The target is bacterial phosphoribosyl-AMP cyclohydrolase.

Target sequence: MTHDEIDLERLVKFNSDGLVPAIVQDSTNNEVLMMAWMNLESLRLTLSSGRTWFYSRSRQELWAKGDTSGAIQEVMSLLYDCDGDTLLIKVIQRGSGACHTGNYSCFYRDLIADSKMAS

Starting antibody Fv, numbered sequentially along each chain: VH: QVQLVESGGGVVQPGRSLRLSCAASGFEIFYHAMHWVRQAPGKGLEWVAVIEPGYGKKSYIESVKGRFTISRDNSKNTLYLQMNSLRVEDTAVYYCALDSGYFLQGIKNWGQGTLVTVSS VL: DVVMTQSPLSLAVTLGQPASISCRSTQSLLHSNGYSLLNWFQQRPGQSPRRLIYKASNRDSGVPDRFSGSESGTDFTLKISRVEAEDVGLYYCMQNLQYPYTFGQGTKVEIK

Here is the predicted structure of the unmutated complex.
């Protein structure tokens, strides 16, 4: 670790799988866009590149958000909570949005309304 | 401390190839954009290529596309520039450069440079 | 490509007097983070470049406070408040907003 690098492991508490949840929020209107998991490598890449990188548990690999679609999330600030076990990343969301379904936010389905319709 | 040490320069004829190396220490090149910048004798600085952190996406100036390949070996912490089909106008000191920009601060650290001379 | 134009290309300065170098960009260098993405480098004779300024006005660690950077729109200025003998060399601006990164032509600073 260089003299200028941040000691992330003292500040961020990763779980037993080496992961921390990251909430992604639109920096301009405060809309919560998505939640994804990060490991130490994806957090370091996020900080050094200025765009969000995550860890996929199912694919067991790092991934750069928006790499294929152009829906890149440019990091404006990165906050951690009082226990250090959750991150809040404020971003400028490029492209059509954060959700692979085409929505700007991944949080667009109403569980209460939809569960009543299903009954 | 950050150190960048270039090697592999020399005198070659037009149309030949050289591979430049840059041994990095004090940081891990996987996490940083790494650049090649060149300076022809008595001339200004010219950006040549970058390899981005993570996936290692590459970009080049137009004049070297198809002839030069930037690459890295993360296990050896070493950056490379493969230079094929060399031309007289490629004559320059080649610098390895670290983009240690936390949030886009640009190029911070430079190696000592290695001279490439292309002449018949 | 973003074109960076420096002026003057050569500058002779008396020791202890101020020096000013201008750099103009063909487009805004302002990033969505609120900073203009411009570096200033010093290259002493026979040496590698050394960063003086990043983000147009932020002085790098270990750089004397006689060096300062400022901006107005697409015009950028490097000032040396009192030139010293060790300040002889070439000075370059560089934009890092987009690839290819592009440099100004350089300004040669000499003591007269």
């Amino acid at each position: 670790m260089t003299h200028d690098e941040i000691d992330l492991e003292r500040l961020v508490k990763f779980n037993s799988d080496g992961l921390v949840p990251a909430i992604v929020q639109d920096s301009t209107n405060n809309e919560v866009l998505m939640m994804a998991w990060m490991n130490l490598e994806s957090l370091r890449l996020t900080l050094s590149s200025g765009r969000t990188w995550f860890y996929s548990r199912s694919r067991q690999e790092l991934w750069a958000k928006g790499d294929t679609s152009g829906a890149i999330q440019e990091v404006m600030s990165l906050l951690y909570d009082c226990d250090g076990d959750t991150l809040l990343i404020k971003v400028i969301q490029r492209g059509s949005g954060a959700c692979h379904t085409g929505n700007y936010s991944c949080f667009y389905r109403d569980l209460i309304a939809d569960s009543k319709m299903a009954s | 401390q950050v150190q960048l040490v270039e090697s592999g320069g020399g005198v070659v004829q037009p149309g030949r190839s050289l591979r430049l190396s840059c041994a990095a220490s004090g940081f891990e090149i996987f996490y940083h954009a790494m650049h090649w910048v060149r300076q022809a004798p008595g001339k200004g600085l010219e950006w040549v290529a970058v390899i981005e952190p993570g996936y290692g996406k590459k970009s080049y100036i137009e004049s070297v596309k198809g002839r030069f390949t930037i690459s890295r070996d993360n296990s050896k912490n070493t950056l490379y520039l493969q230079m094929n089909s060399l031309r007289v106008e490629d004559t320059a000191v080649y610098y390895c450069a670290l983009d240690s920009g936390y949030f886009l601060q640009g190029i911070k650290n430079w190696g000592q440079g290695t001279l490439v001379t292309v002449s018949s | 490509d973003v074109v960076m134009t420096q002026s003057p290309l050569s500058l002779a300065v008396t020791l202890g007097q101020p020096a000013s170098i201008s750099c103009r960009s063909t487009q805004s260098l302002l990033h969505s983070n609120g900073y203009s993405l411009l570096n200033w480098f010093q290259q002493r004779p026979g040496q590698s470049p050394r960063r003086l300024i990043y983000k147009a006005s932020n002085r790098d660690s270990g750089v004397p406070d006689r060096f300062s950077g400022s901006e107005s729109g697409t015009d950028f200025t490097l000032k040396i408040s009192r030139v010293e003998a060790e300040d002889v060399g070439l000075y370059y601006c560089m934009q890092n907003l987009q690839y290819p990164y592009t440099f100004g032509q350089g300004t040669k600073v000499e003591i007269k």

Every structure and binding change here is a computer prediction, not an experimental observation.

## Mutant 1: heavy-chain Y31→Q and K108→N

Heavy-chain Y31, in CDR-H1, lies against E41, R44 and L45 on a target helix, with a backbone hydrogen bond to target S48. Heavy-chain K108, in CDR-H3, has no steady partner.

The predicted outcome of these swaps is a large loss of binding, so the starting design remains the parent sequence. Q31 keeps the S48 bond and adds one to the target L45 backbone, but gives up E41, which heavy-chain F30 now touches. Heavy-chain E28 loses its salt bridge to target R44, and N108 only grazes target T2. Glutamine may cover the helix less well than a flat ring, though neither swap is tested alone.

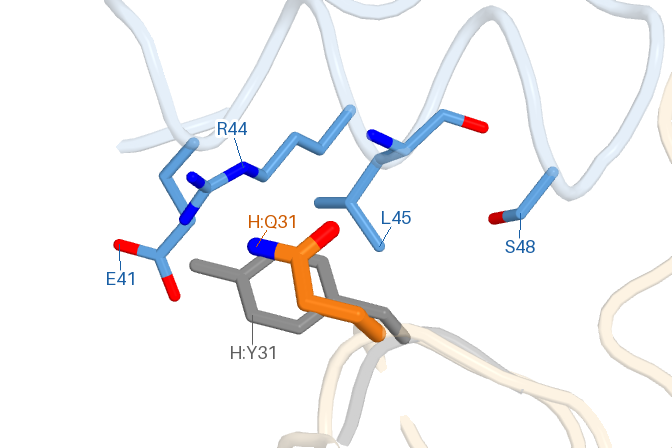
Heavy-chain Y31→Q beside target E41, R44, L45 and S48, with the old side chain gray, the new one orange and target residues blue. Dashes in these pictures mark polar contacts in a single prediction; the text goes by what most predictions agree on, which may be fewer bonds.

## Mutant 2: heavy-chain F30→M and Y55→Q

Heavy-chain F30 rests on target L45 and L62. Heavy-chain Y55, in CDR-H2, sits against target W53, A64 and D67 and hydrogen-bonds to the backbone of L62 and A64.

In the model, these swaps appear to impair binding severely, and the parent sequence stays. No reliable bound structure emerges, so the new contacts are unknown. Replacing both rigid rings with flexible side chains plausibly leaves this largely hydrophobic patch poorly covered.

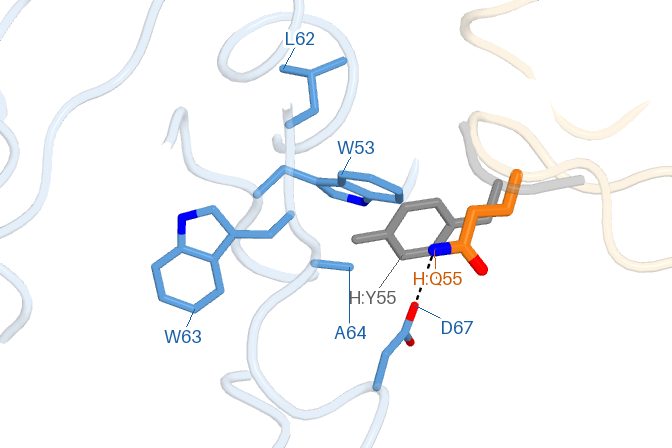
Heavy-chain Y55→Q with target W53, L62, W63, A64 and D67.

## Mutant 3: heavy-chain P53→L and Y55→K

Heavy-chain P53 brushes target L45, S48, S49 and W53, while nearby Y55 covers the patch around target W53 and A64.

For this pair, predicted binding worsens sharply, and neither swap is kept. The model cannot place the antibody with confidence. Lysine lacks the tyrosine's flat face, and losing proline could reshape CDR-H2, so either might be responsible.

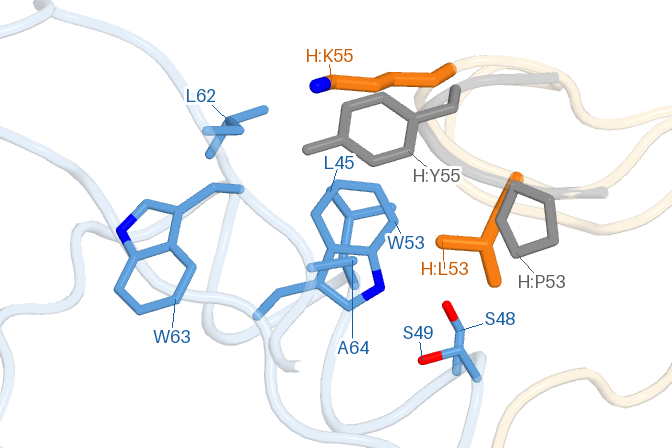
Heavy-chain Y55→K and P53→L, laid onto the parent's pose, with target L45, S48, S49, W53, L62, W63 and A64.

## Mutant 4: heavy-chain Y31→W and K57→Y

Heavy-chain Y31 covers target E41, R44 and L45, and heavy-chain K57 in CDR-H2 forms a salt bridge with target D67.

With these swaps, the antibody's predicted hold loosens greatly, leaving the parent sequence in place. The binding geometry is again uncertain. Tryptophan may be too bulky against the helix, and tyrosine cannot replace the charge pairing, but the effects cannot be separated.

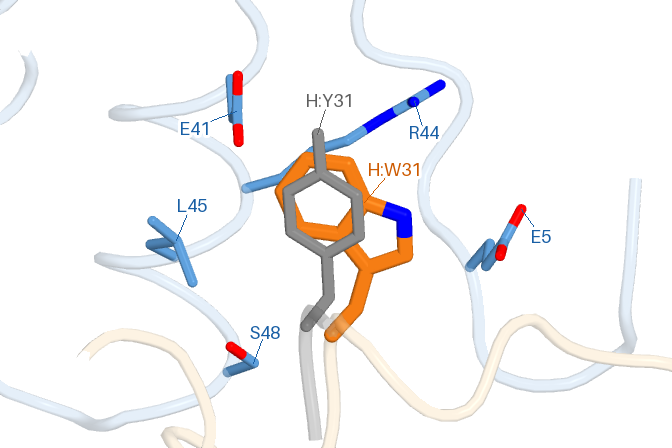
Heavy-chain Y31→W with target E5, E41, R44, L45 and S48.

## Mutant 5: heavy-chain G101→E

Heavy-chain G101, in CDR-H3, makes only glancing contact with target S48.

The computed outcome is a gain in binding, and E101 joins the parent sequence. Its backbone hydrogen-bonds to the backbone of target S48. Heavy-chain F103 gains a similar bond to target L47 and leans against it, while light-chain S32 loses a hydrogen bond to target E74.

Charge is an unlikely explanation, since E101 sits near the equally negative target D4. Replacing flexible glycine may instead steady the loop in a shape that pairs with the end of the target helix.

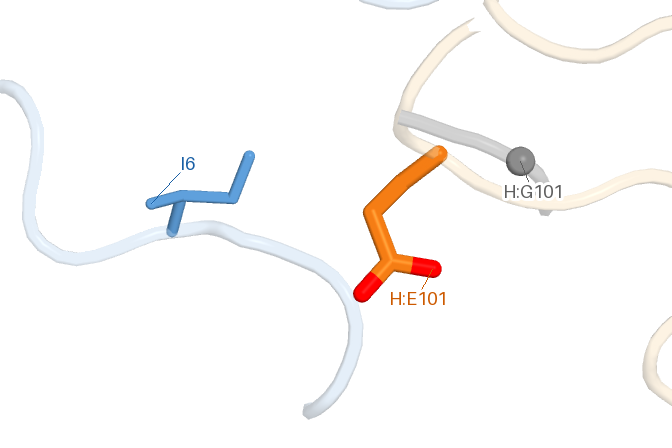
Heavy-chain G101→E near target I6, with the old binder laid onto the new pose.

## Mutant 6: light-chain S32→G and N33→T

Both positions are in CDR-L1. In the current parent sequence, light-chain S32 skims target M76 and I92, and light-chain N33 skims M76.

The swaps appear to improve modelled binding, and both carry forward. G32 still only grazes target M76, but T33 and light-chain H31 now sit against it. Heavy-chain P53 settles onto target S48, while heavy-chain F103 loses its packing against target L47. Smaller side chains may let CDR-L1 approach the methionine more closely, though the credit belongs to the pair.

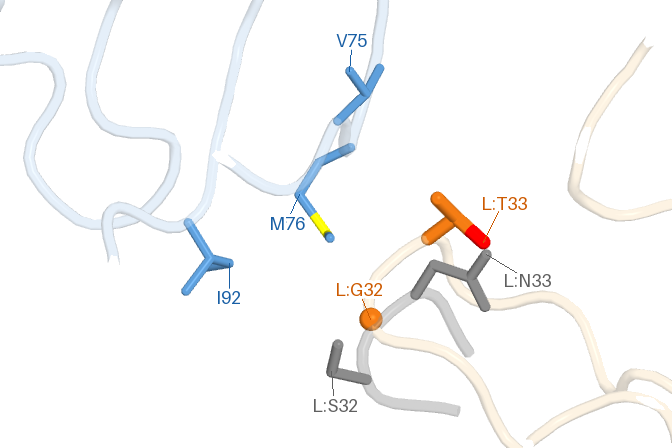
Light-chain S32→G and N33→T with target V75, M76 and I92.

## Mutant 7: heavy-chain Y31→F and F103→G

Heavy-chain Y31 now hydrogen-bonds to target E41 in addition to its earlier contacts. Heavy-chain F103 lies against target S49, G50 and V75, its backbone bonded to that of L47.

Here the prediction is that binding worsens drastically, so the parent sequence stands. The model finds no dependable arrangement for the complex. Position 31 loses only a hydroxyl while position 103 loses its whole side chain, making F103→G the likelier cause, though this mutant cannot settle it.

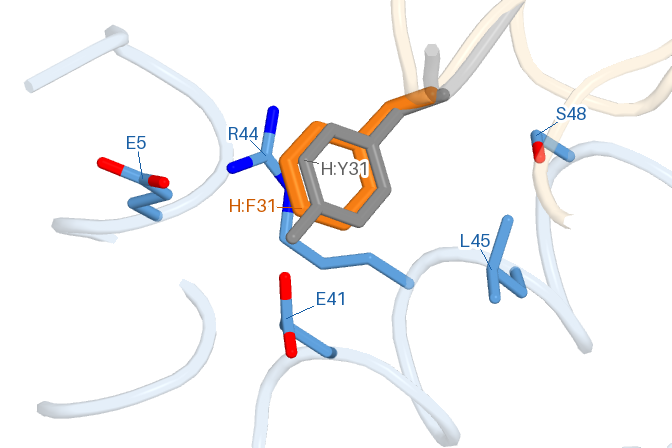
Heavy-chain Y31→F with target E5, E41, R44, L45 and S48.

## Mutant 8: heavy-chain F103→Y and light-chain T33→Y

Heavy-chain F103 spans target S49, G50 and V75, and light-chain T33 rests on the neighbouring target M76.

With both tyrosines, the computed hold loosens, and they are dropped. Y103 keeps the target L47 backbone bond, contacts L47, G50 and V75, and hydrogen-bonds to the V75 backbone. Y33 leaves target M76 and bonds to the backbone of target S27. The added hydrogen bonds may not repay the lost methionine contact, or the hydroxyl at 103 may fit poorly.

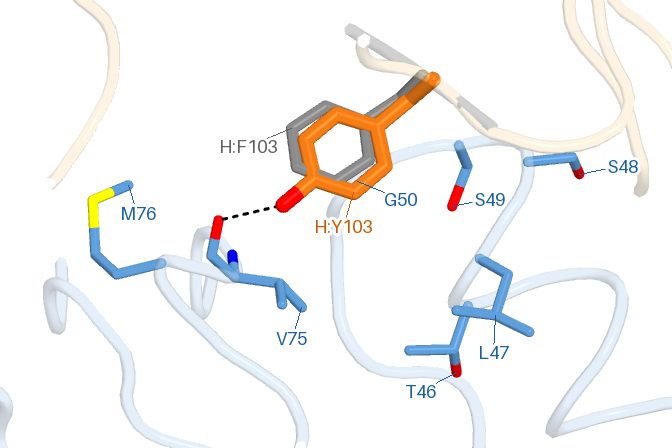
Heavy-chain F103→Y with target T46, L47, S48, S49, G50, V75 and M76.

## Mutant 9: heavy-chain F103→N

This swap changes only the CDR-H3 residue that reaches from target S49 and G50 to V75.

The predicted outcome is a large loss of binding, and F103 stays. N103 retains the target L47 bond and the S49 and G50 contacts, but misses V75. Heavy-chain P53 and E101 lose their grip on target S48, and light-chain H31 comes off target M76. A short polar side chain seems unable to provide a hydrophobic anchor that also supports the surrounding loops.

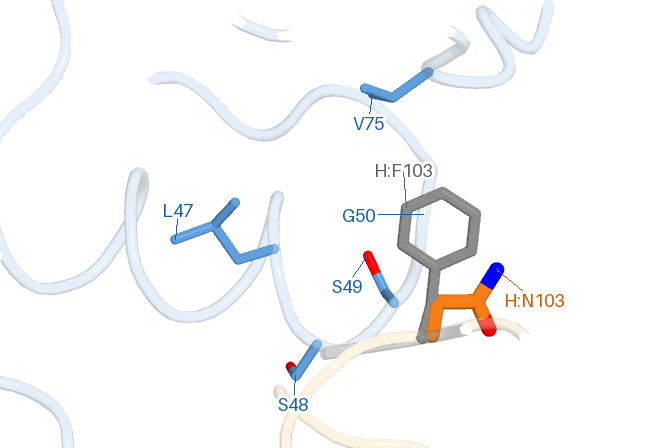
Heavy-chain F103→N with target L47, S48, S49, G50 and V75.

## Mutant 10: heavy-chain Y31→F

This time the swap comes alone, removing the hydroxyl from the residue that hydrogen-bonds to target E41 and covers the helix.

Y31→F appears to have no real effect on predicted binding, and the parent sequence keeps its tyrosine. F31 loses the E41 hydrogen bond but still covers target E41, R44 and L45 and keeps the backbone bond to S48. The ring seems to matter more than the hydroxyl, which also points to F103→G as the main problem in mutant 7.

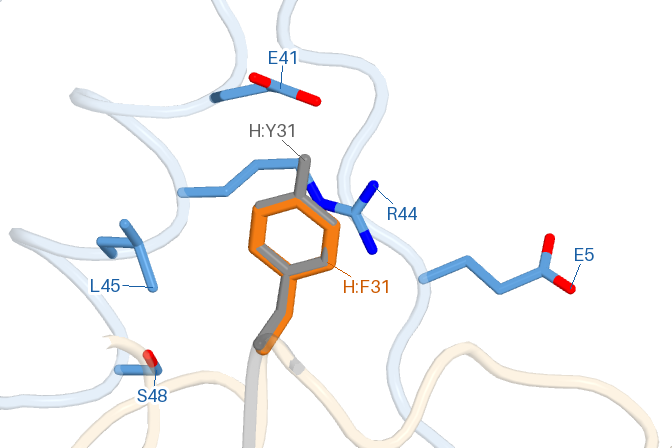
Heavy-chain Y31→F with target E5, E41, R44, L45 and S48.

## Mutant 11: heavy-chain F103→L

Leucine, also hydrophobic, replaces the ring that sits against target S49, G50 and V75.

For F103→L, computed binding worsens, so the swap is not kept. L103 preserves only the backbone bond to target L47, and a new salt bridge between heavy-chain K108 and target D4 does not make up the difference. Hydrophobicity alone looks insufficient without the ring's reach and flat shape.

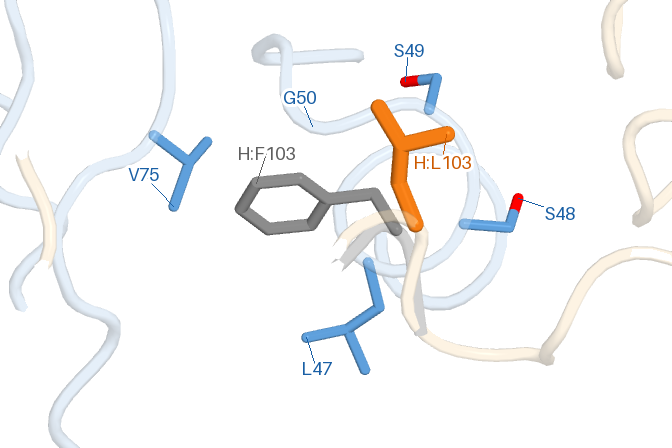
Heavy-chain F103→L with target L47, S48, S49, G50 and V75.

## Mutant 12: heavy-chain F103→I and light-chain G32→L

Heavy-chain F103 touches target S49, G50 and V75, while light-chain G32 makes slight contact with target M76.

With these swaps, the modelled hold loosens greatly, and the parent sequence is retained. I103 keeps the target L47 bond and S49 contact but loses G50 and V75. L32 gains contact with target M76 and I92, while light-chain H31 loses M76. Isoleucine probably shares leucine's shortcomings at 103, and the added bulk in CDR-L1 may displace H31.

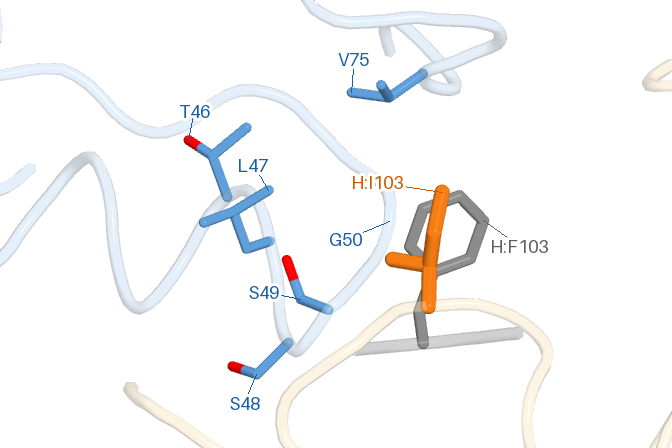
Heavy-chain F103→I with target T46, L47, S48, S49, G50 and V75.

## Mutant 13: heavy-chain Q105→W and light-chain T33→S

Heavy-chain Q105, in CDR-H3, has no consistent target contact. Light-chain T33 rests on target M76.

The predicted outcome is a gain in binding, and both swaps enter the parent sequence. W105 lies against E5 and I6 in the target's N-terminal loop, and S33 keeps the M76 contact. Heavy-chain E101 now touches target E5 and hydrogen-bonds to its backbone, despite their like charges. The broad indole ring probably recruits extra target surface, although it is never tested without T33→S.

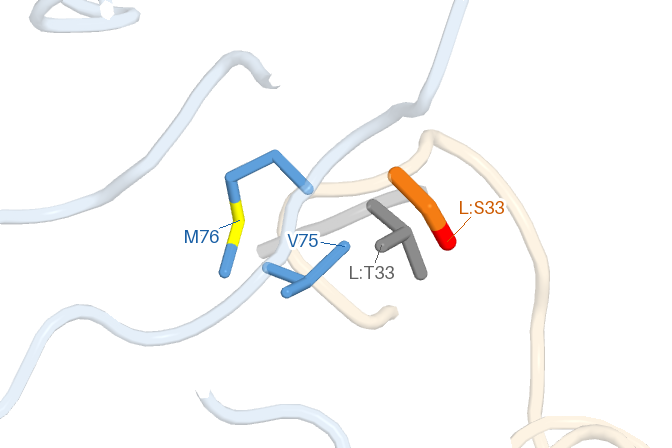
Light-chain T33→S with target V75 and M76.

## Mutant 14: heavy-chain F103→T

In the updated parent sequence, heavy-chain F103 still bonds to the target L47 backbone and covers S49, G50 and V75.

F103→T appears to impair binding in the model, and phenylalanine stays. T103 keeps the backbone bond but otherwise touches only target S48. Heavy-chain W105 and K108 both come off target E5, breaking a salt bridge that K108 makes in the parent. Threonine is probably too short to reach V75, and the rest of CDR-H3 seems to suffer with it.

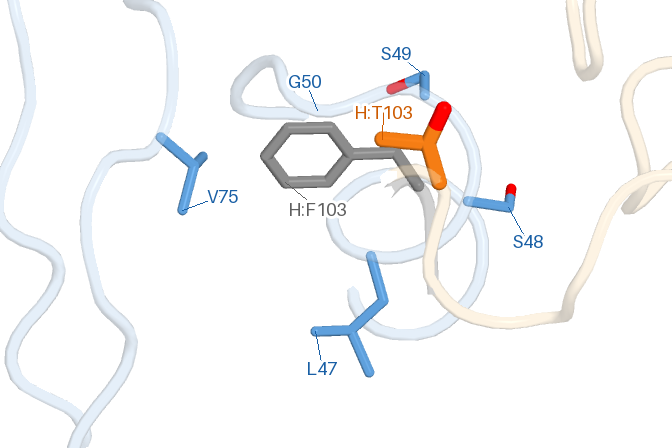
Heavy-chain F103→T with target L47, S48, S49, G50 and V75.

## Mutant 15: heavy-chain S100→R

Heavy-chain S100, in CDR-H3, hydrogen-bonds to target E5 in the acidic N-terminal loop.

With S100→R, the prediction is that binding worsens, so serine is kept. R100 forms no salt bridge and only brushes target D4 and S48. Heavy-chain Y102 gains contact with target I6, but heavy-chain E101 loses target D4 and its bond to the E5 backbone. Although the charge looks complementary, arginine may be too long to preserve this close fit.

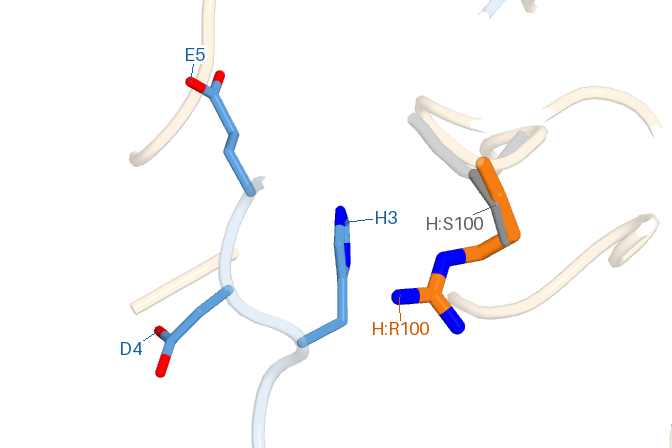
Heavy-chain S100→R with target H3, D4 and E5.

## The best design and what the target wants

Mutant 13 is the best overall, with a confidently modelled interface and predicted binding far better than at the start. It carries heavy-chain G101→E and Q105→W, plus light-chain S32→G and N33→S.

Final sequence: VH: QVQLVESGGGVVQPGRSLRLSCAASGFEIFYHAMHWVRQAPGKGLEWVAVIEPGYGKKSYIESVKGRFTISRDNSKNTLYLQMNSLRVEDTAVYYCALDSEYFLWGIKNWGQGTLVTVSS VL: DVVMTQSPLSLAVTLGQPASISCRSTQSLLHGSGYSLLNWFQQRPGQSPRRLIYKASNRDSGVPDRFSGSESGTDFTLKISRVEAEDVGLYYCMQNLQYPYTFGQGTKVEIK

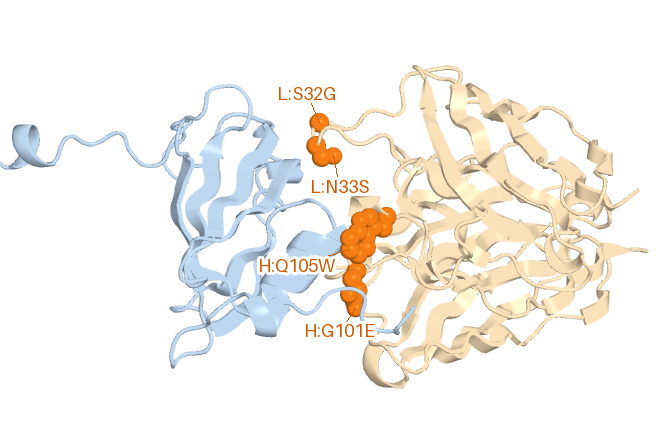
The final complex, with the target pale blue, the binder pale orange and side chains that differ from the start shown as orange spheres.

The predictions most clearly favor phenylalanine at heavy-chain 103, reaching across target S49 and G50 to V75. Asparagine, leucine and threonine each do worse alone, even with the L47 backbone bond intact. At heavy-chain 31, tyrosine and phenylalanine serve about equally against target E41, R44 and L45. Heavy-chain F30 and Y55 also look worth keeping, for target L45 and the W53/A64 patch, though that evidence comes only from paired swaps.

Elsewhere in CDR-H3, the predictions favor glutamate over glycine at 101, with its backbone bonded to target S48, and small, polar serine at 100 for target E5. They also favor tryptophan at 105 against target E5 and I6, and small residues at light-chain 32 and 33 beside target M76, again on evidence from pairs.

They argue against trading the anchoring rings for smaller side chains, adding bulk to CDR-L1, or choosing residues by charge alone. Beside the target's acidic N-terminus, fit and backbone hydrogen bonding appear to count for more.